Interviewer: The target is dolichyl-diphosphooligosaccharide--protein glycosyltransferase subunit 2 from Flavobacteriaceae, possibly one domain of it.

Target sequence: MNLLKFKDWKKKAENLFGENIEDWKFQCPSCKGVQTLKDFKEAKIKDPETKFYFSCIGRWVENKGCKWTLGGLLQIHKTEVINKDGESIPVFEFDNSTVEK

Starting minibinder: NFVMNELRNLVREVFKEGASPKELENFIIELFARHKKGQRASEEMIAFVEKHPALIALTQYASDNGLTKDQVIDAIRFVAAQ

Here is the predicted structure of the unmutated complex.
């Protein structure tokens, strides 16, 4: 289990994808589909900023992704992020398969 | 009803992957116990899910429909008796 402070998690994402959060790529642990905040916004999903790292896009979009979300009975995440309130939030892993090291 | 029939179908998919009824019942018991305590799945549970990926659809369906531990166990026993 990786427990990261928000600033460290943000820096890791910025190193992988740059400073624009809309370009941050997350992988669903169930279907392995890759999703971004931009995908959620283009799909007109409500409150996309709280969902794109936490729930598979397939919960809202037919024929894309799957129905997985981290808030359910089965908690299999590998990373939690400590937010500014000290609360630990589970997150999807970053997809770095398309990013040069 | 439709919800319980779909639950049974999802249980059948897990059995097709080779899980035993006892293994699946034990997994479900532990899943609900840990959820009640706010605990993540154990390493053994994660390994079991990796071995039986149909569990992902089964557990998500139970979560989405607010199914109880007893409802899931009943479905497992029903399918195992067939």
């Amino acid at each position: 289990m990786n427990l990261l402070k928000f600033k460290d998690w943000k820096k890791k994402a910025e190193n992988l994808f740059g400073e624009n959060i809309e370009d941050w790529k997350f992988q669903c642990p169930s279907c392995k589909g890759v999703q971004t905040l931009k995908d959620f916004k283009e799909a007109k999903i409500k409150d996309p900023e709280t969902k794109f790292y936490f729930s598979c896009i397939g919960r809202w979009v037919e024929n894309k992704g799957c129905k997985w979300t981290l808030g359910g009975l089965l908690q299999i995440h590998k990373t939690e992020v400590i937010n500014k309130d000290g609360e630990s939030i589970p997150v999807f892993e970053f997809d770095n398969s398309t990013v040069e090291k | 009803n439709f919800v319980m029939n779909e639950l049974r179908n999802l249980v059948r998919e897990v059995f097709k992957e080779g899980a035993s009824p006892k293994e699946l019942e034990n997994f479900i018991i532990e899943l609900f116990a840990r959820h009640k305590k706010g605990q993540r799945a154990s390493e053994e549970m994660i390994a079991f899910v990796e071995k039986h990926p149909a569990l992902i659809a089964l557990t998500q369906y139970a979560s989405d429909n607010g199914l109880t531990k007893d409802q899931v166990i009943d479905a497992i026993r029903f399918v195992a008796a067939q």

Designer: All structures and binding effects here are computed, and confirming them would take experiments.

Interviewer: The first round is D64S. What does that replacement do?

Designer: The binder's D64, in helix 4, forms a salt bridge with the target's R59. Serine is expected to reduce affinity. No reliable binding mode emerges, possibly because a neutral side chain cannot supply that charge pairing.

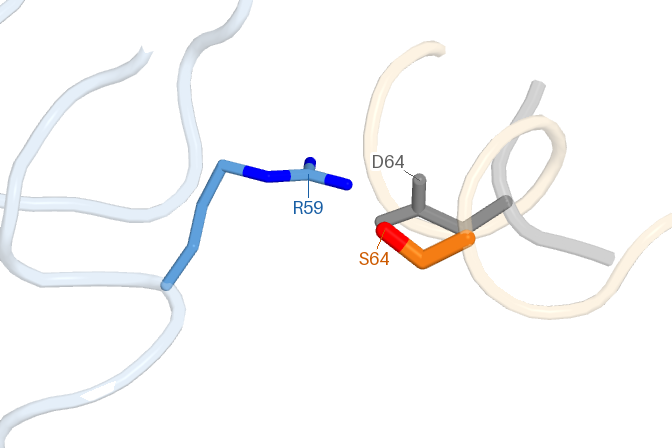
D64S near the target's R59, with the old side chain in gray, the new one in orange and target residues in blue. Here and below, any dashes link polar atoms that lie close in one sampled model; only those that persist from model to model count as bonds in the text.

Interviewer: What about R40H with D64L?

Designer: The binder's loop residue R40 lies against the target's M1, Q75 and H77, while D64 pairs with R59. The combination underperforms in silico, and its placement is uncertain. Losing the acid may again matter, but the two effects cannot be separated.

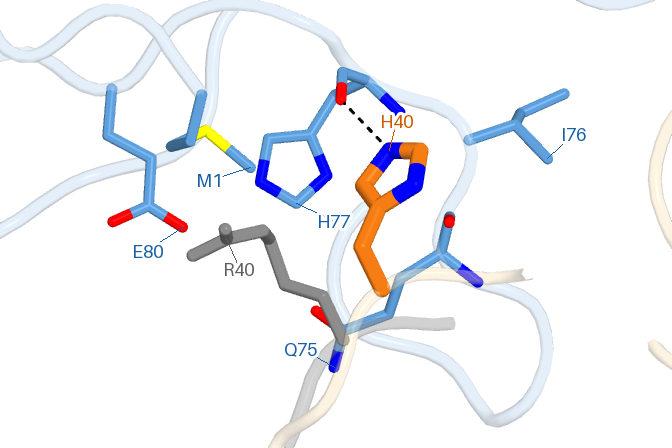
R40H with the target's M1, Q75, I76, H77 and E80.

Interviewer: And A41G, in the same loop?

Designer: A41 makes a backbone-to-backbone hydrogen bond with the target's Q75. The predicted effect is negative, with no dependable model of the complex. Glycine has the same bonding groups, but its flexibility may loosen the loop.

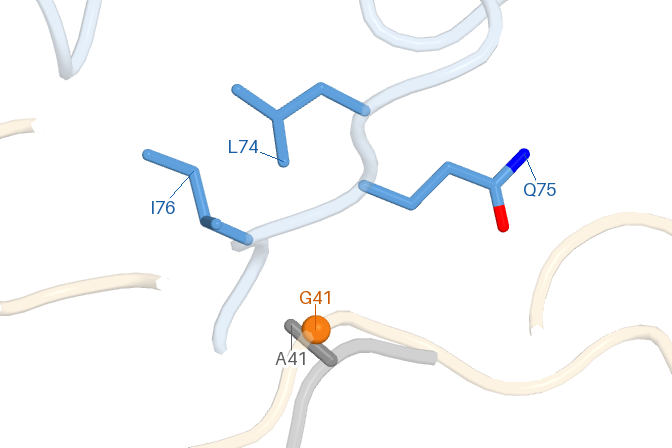
A41G with the target's L74, Q75 and I76.

Interviewer: How does R40K fare?

Designer: It changes the arginine touching the target's M1, Q75 and H77, and ranks about the same. Lysine keeps only the M1 contact, suggesting that the others are dispensable here. The starting design stays in place.

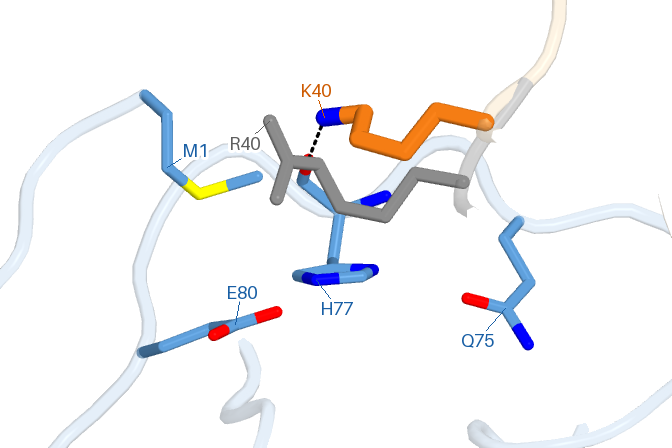
R40K with the target's M1, Q75, H77 and E80.

Interviewer: Next come F32S and A62T together.

Designer: The binder's F32, in helix 2, rests on the target's L73, which A62 in helix 4 only grazes. This is a poorer predicted binder, without a trustworthy placement. Serine may leave the leucine uncovered, or threonine may suit the helix less well.

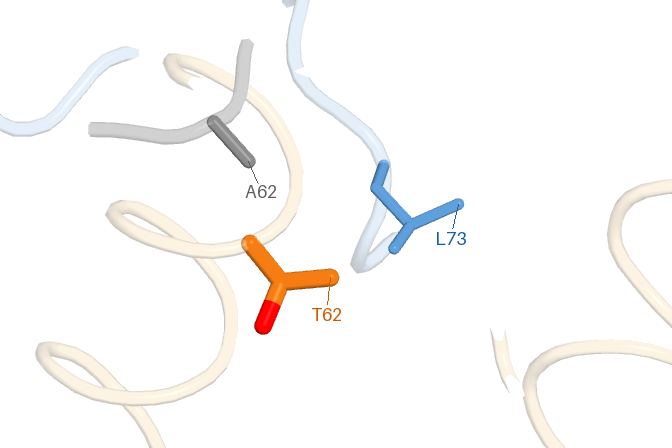
A62T beside the target's L73.

Interviewer: What happens with I56K?

Designer: I56, in helix 4, contacts the target's S30 and W68. Lysine is expected to enhance affinity greatly, giving a new best design so far. It keeps both contacts and hydrogen-bonds to the S30 backbone, despite nearing the target's like-charged K32. A longer, unbranched side chain probably fits this site better.

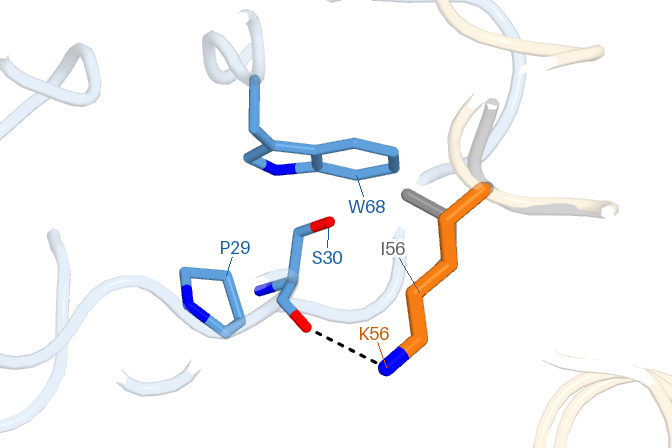
I56K with the target's P29, S30 and W68.

Interviewer: With K56 in place, what does L31R do?

Designer: L31, in helix 2, sits against the target's L73 and L74. The variant ranks far lower and cannot be placed with confidence. Burying a charge against two leucines is probably costly.

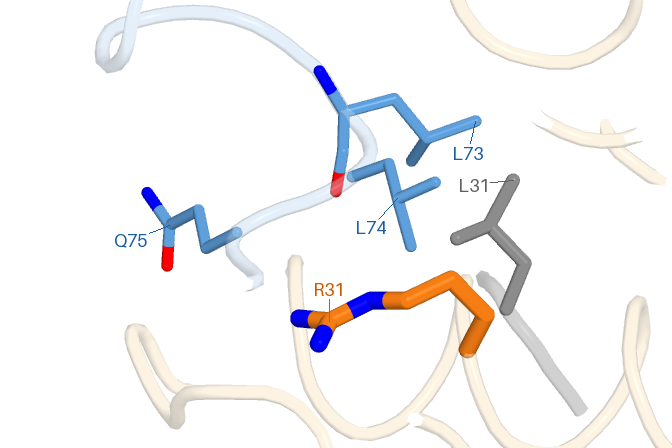
L31R with the target's L73, L74 and Q75.

Interviewer: And H35Q, further along that helix?

Designer: H35 also leans on the target's L73. Glutamine underperforms the best design so far in silico. It still touches L73, so the contacts don't explain the decline.

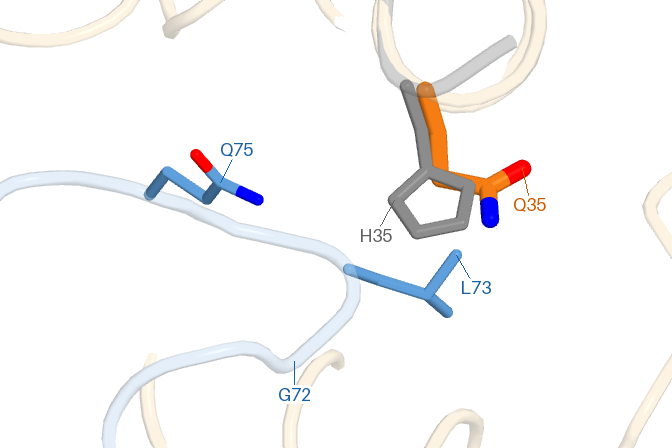
H35Q with the target's G72, L73 and Q75.

Interviewer: The next round is D64G.

Designer: That replaces the aspartate paired with the target's R59. The predicted effect is strongly negative, and no convincing complex forms. Glycine offers no charge and may also weaken helix 4.

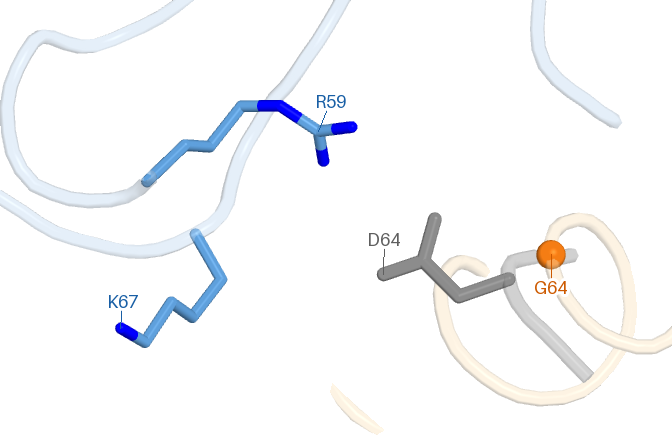
D64G with the target's R59 and K67.

Interviewer: What about R40K combined with Q60R?

Designer: R40 now touches the target's M1 and hydrogen-bonds to its H77 backbone. Q60, in helix 4, touches W68 and bonds to the T69 backbone. Together, the replacements make a much poorer predicted binder.

K40 touches M1 and H77 and forms a salt bridge with the target's E80. R60 keeps the glutamine's contacts, adding K67 and a bond to the G71 backbone, but it approaches the positive R59. The binder's A41 also loses its bond to Q75. Since R40K alone made little difference earlier, repulsion at position 60 is a plausible cause.

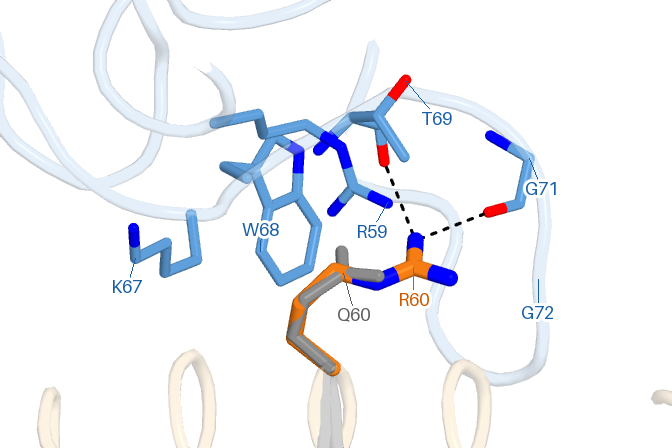
Q60R with the target's R59, K67, W68, T69, G71 and G72.

Interviewer: And L31G with Q60N?

Designer: L31 covers the target's L73 and L74, while Q60 reaches W68 and the T69 backbone. The pair ranks far lower, with no reliable binding mode. Glycine removes a hydrophobic side chain and asparagine has less reach, so either could be responsible.

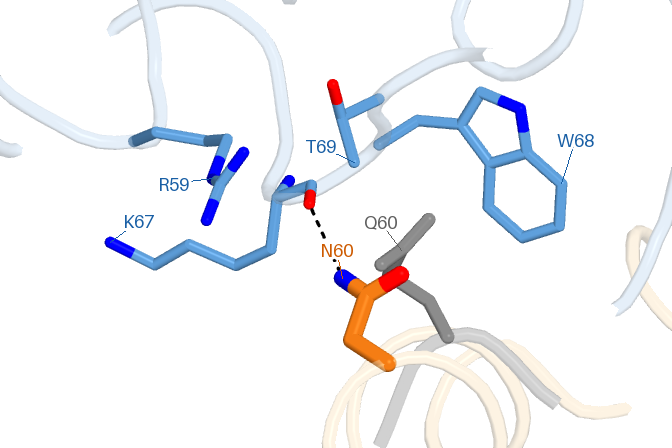
Q60N with the target's R59, K67, W68 and T69.

Interviewer: How do K56Y and Q60L do together?

Designer: K56 touches the target's S30 and W68 and bonds to the S30 backbone, while Q60 touches W68 and bonds to the T69 backbone. These replacements are expected to reduce affinity sharply. Y56 meets S30, W68 and I76, and L60 meets K67 and W68, but both hydrogen bonds disappear. That loss or the rigid tyrosine ring may be the cause.

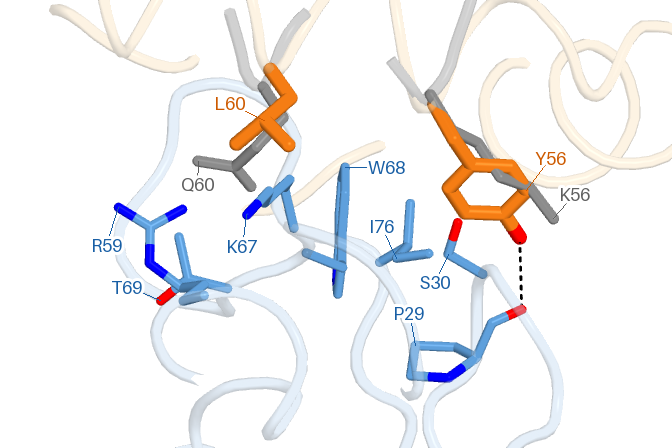
K56Y and Q60L with the target's P29, S30, R59, K67, W68, T69 and I76.

Interviewer: What does A41G do now that the binder carries K56?

Designer: A41 still bonds through its backbone to the target's Q75. The predicted effect is again negative. G41 makes only faint contact with Q75, and the binder's R40 loses its bond to the H77 backbone, consistent with a looser loop.

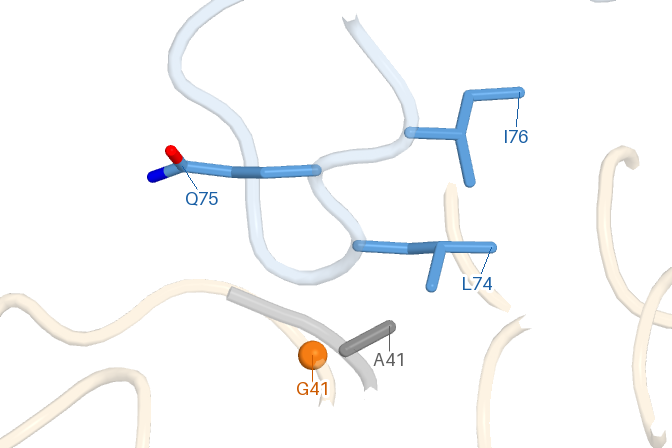
A41G with the target's L74, Q75 and I76.

Interviewer: Next are L31M and F32Y.

Designer: The binder's L31 touches the target's L73 and L74, and its F32 touches L73. The pair outperforms in silico and joins K56 in the best design so far. Both new residues keep those contacts. Elsewhere, the binder's F27 meets L74, and its E50 forms a salt bridge with the target's K32. The helices may settle more snugly, though neither replacement can be credited alone.

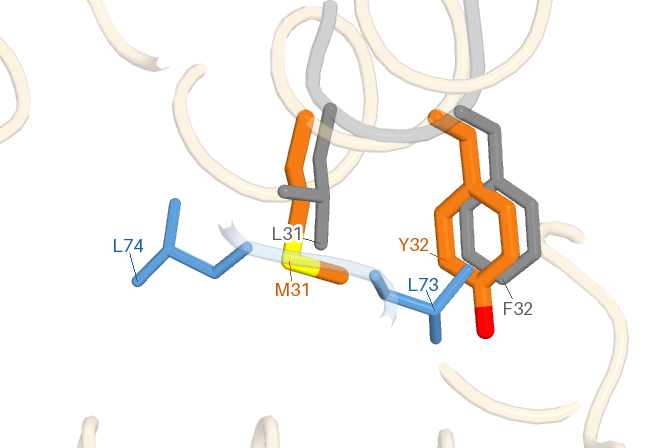
L31M and F32Y with the target's L73 and L74.

Interviewer: From there, what about K56V?

Designer: K56 now bonds to the backbones of the target's P29 and S30 and touches S30 and W68, close to the target's K32. Valine ranks far lower. It still touches S30 and W68 but makes neither bond, while the binder's R40 loses contact with H77 and the E50 salt bridge goes. Short and branched, valine probably fills the site poorly.

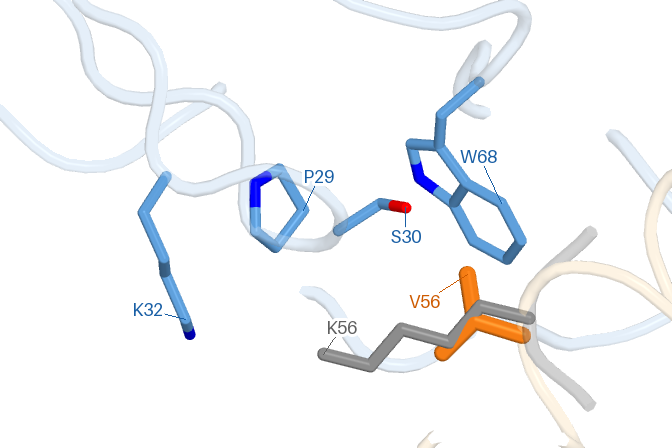
K56V with the target's P29, S30, K32 and W68.

Interviewer: And R40Q with D64A?

Designer: R40 touches the target's M1, Q75 and H77 and bonds to the H77 backbone, while D64 pairs with R59. This is a far poorer predicted binder, with an uncertain placement. That fits the other losses of D64, although Q40 may contribute.

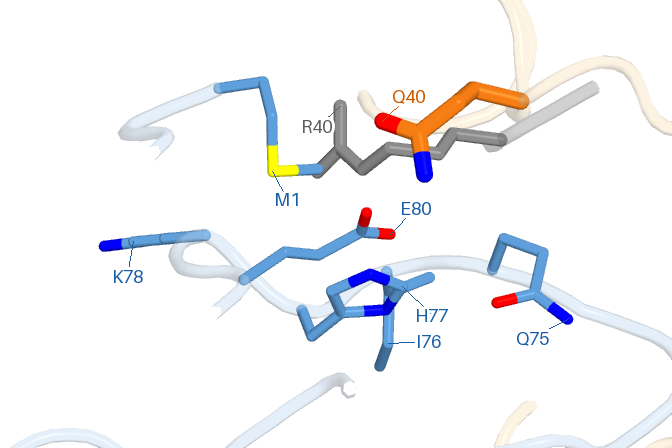
R40Q with the target's M1, Q75, I76, H77, K78 and E80.

Interviewer: What happens with S63E?

Designer: S63, in helix 4, touches the target's L73 and hydrogen-bonds to its backbone. Glutamate underperforms badly in silico. It keeps both interactions and adds G72, while the binder's Q60 gains contact with K67. However, R40 loses contact with Q75, and the E50 salt bridge breaks. A larger, charged residue beside this hydrophobic loop may shift the binder.

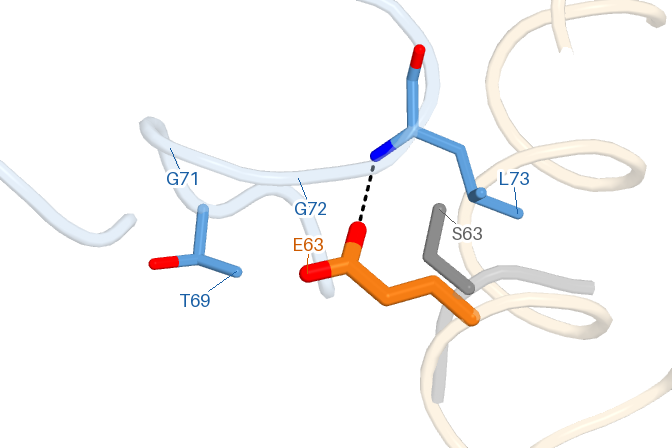
S63E with the target's T69, G71, G72 and L73.

Interviewer: And K56M?

Designer: It replaces the lysine that touches the target's S30 and W68 and bonds to the P29 and S30 backbones, near the target's K32. Methionine is expected to enhance affinity and is kept. It contacts P29, S30, W68 and I76, although the hydrogen bonds and the binder's E50 salt bridge are gone. It probably preserves lysine's reach while adding hydrophobic contact and removing the repulsion from the target's K32.

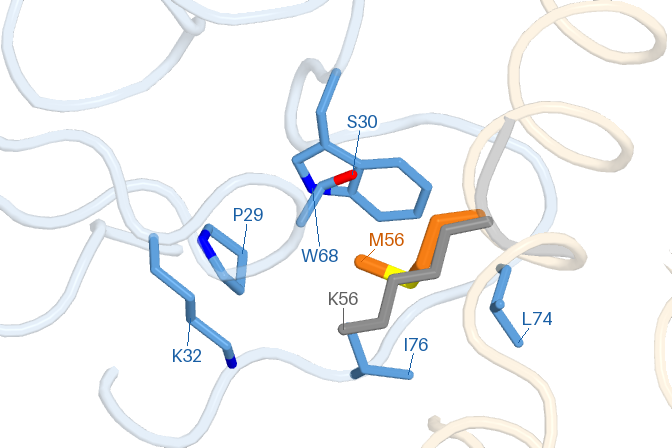
K56M with the target's P29, S30, K32, W68, L74 and I76.

Interviewer: Which design is best overall?

Designer: That one, carrying L31M, F32Y and I56M relative to the start. It is a far better predicted binder than the starting design, and its interface is modelled with confidence.

Final sequence: NFVMNELRNLVREVFKEGASPKELENFIIEMYARHKKGQRASEEMIAFVEKHPALMALTQYASDNGLTKDQVIDAIRFVAAQ

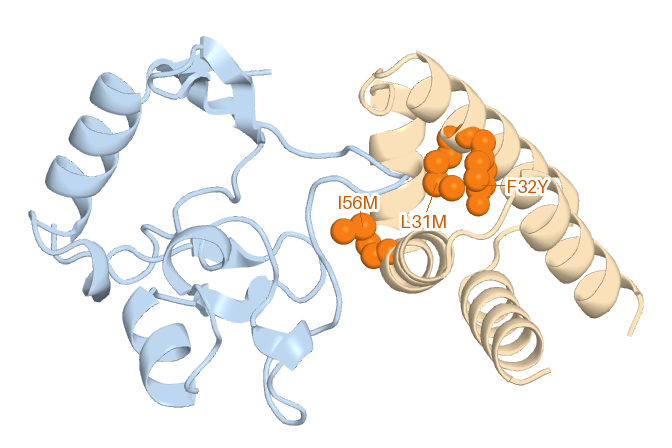
The final complex, with the target in pale blue, the binder in pale orange and side chains that differ from the start as orange spheres.

Interviewer: What does this target want from a binder?

Designer: The predictions favor hydrophobic cover for the target's L73 and L74, supplied by the binder's F27, M31, Y32, H35 and T59. At position 56 they favor a long, unbranched side chain, with methionine best among those tried, reaching the target's P29, S30, W68 and I76.

They also favor keeping the binder's polar anchors: D64 paired with R59, Q60 and the small S63 bonded to the T69 and L73 backbones, and A41 bonded to Q75. The support for Q60 comes only from paired replacements. Position 40 appears to accept arginine or lysine.

On the binder, the predictions argue against arginine at 31, glutamine at 35, glycine at 41, valine at 56, glutamate at 63, losing the acid at 64 and, less certainly, a positive charge at 60 beside the target's R59.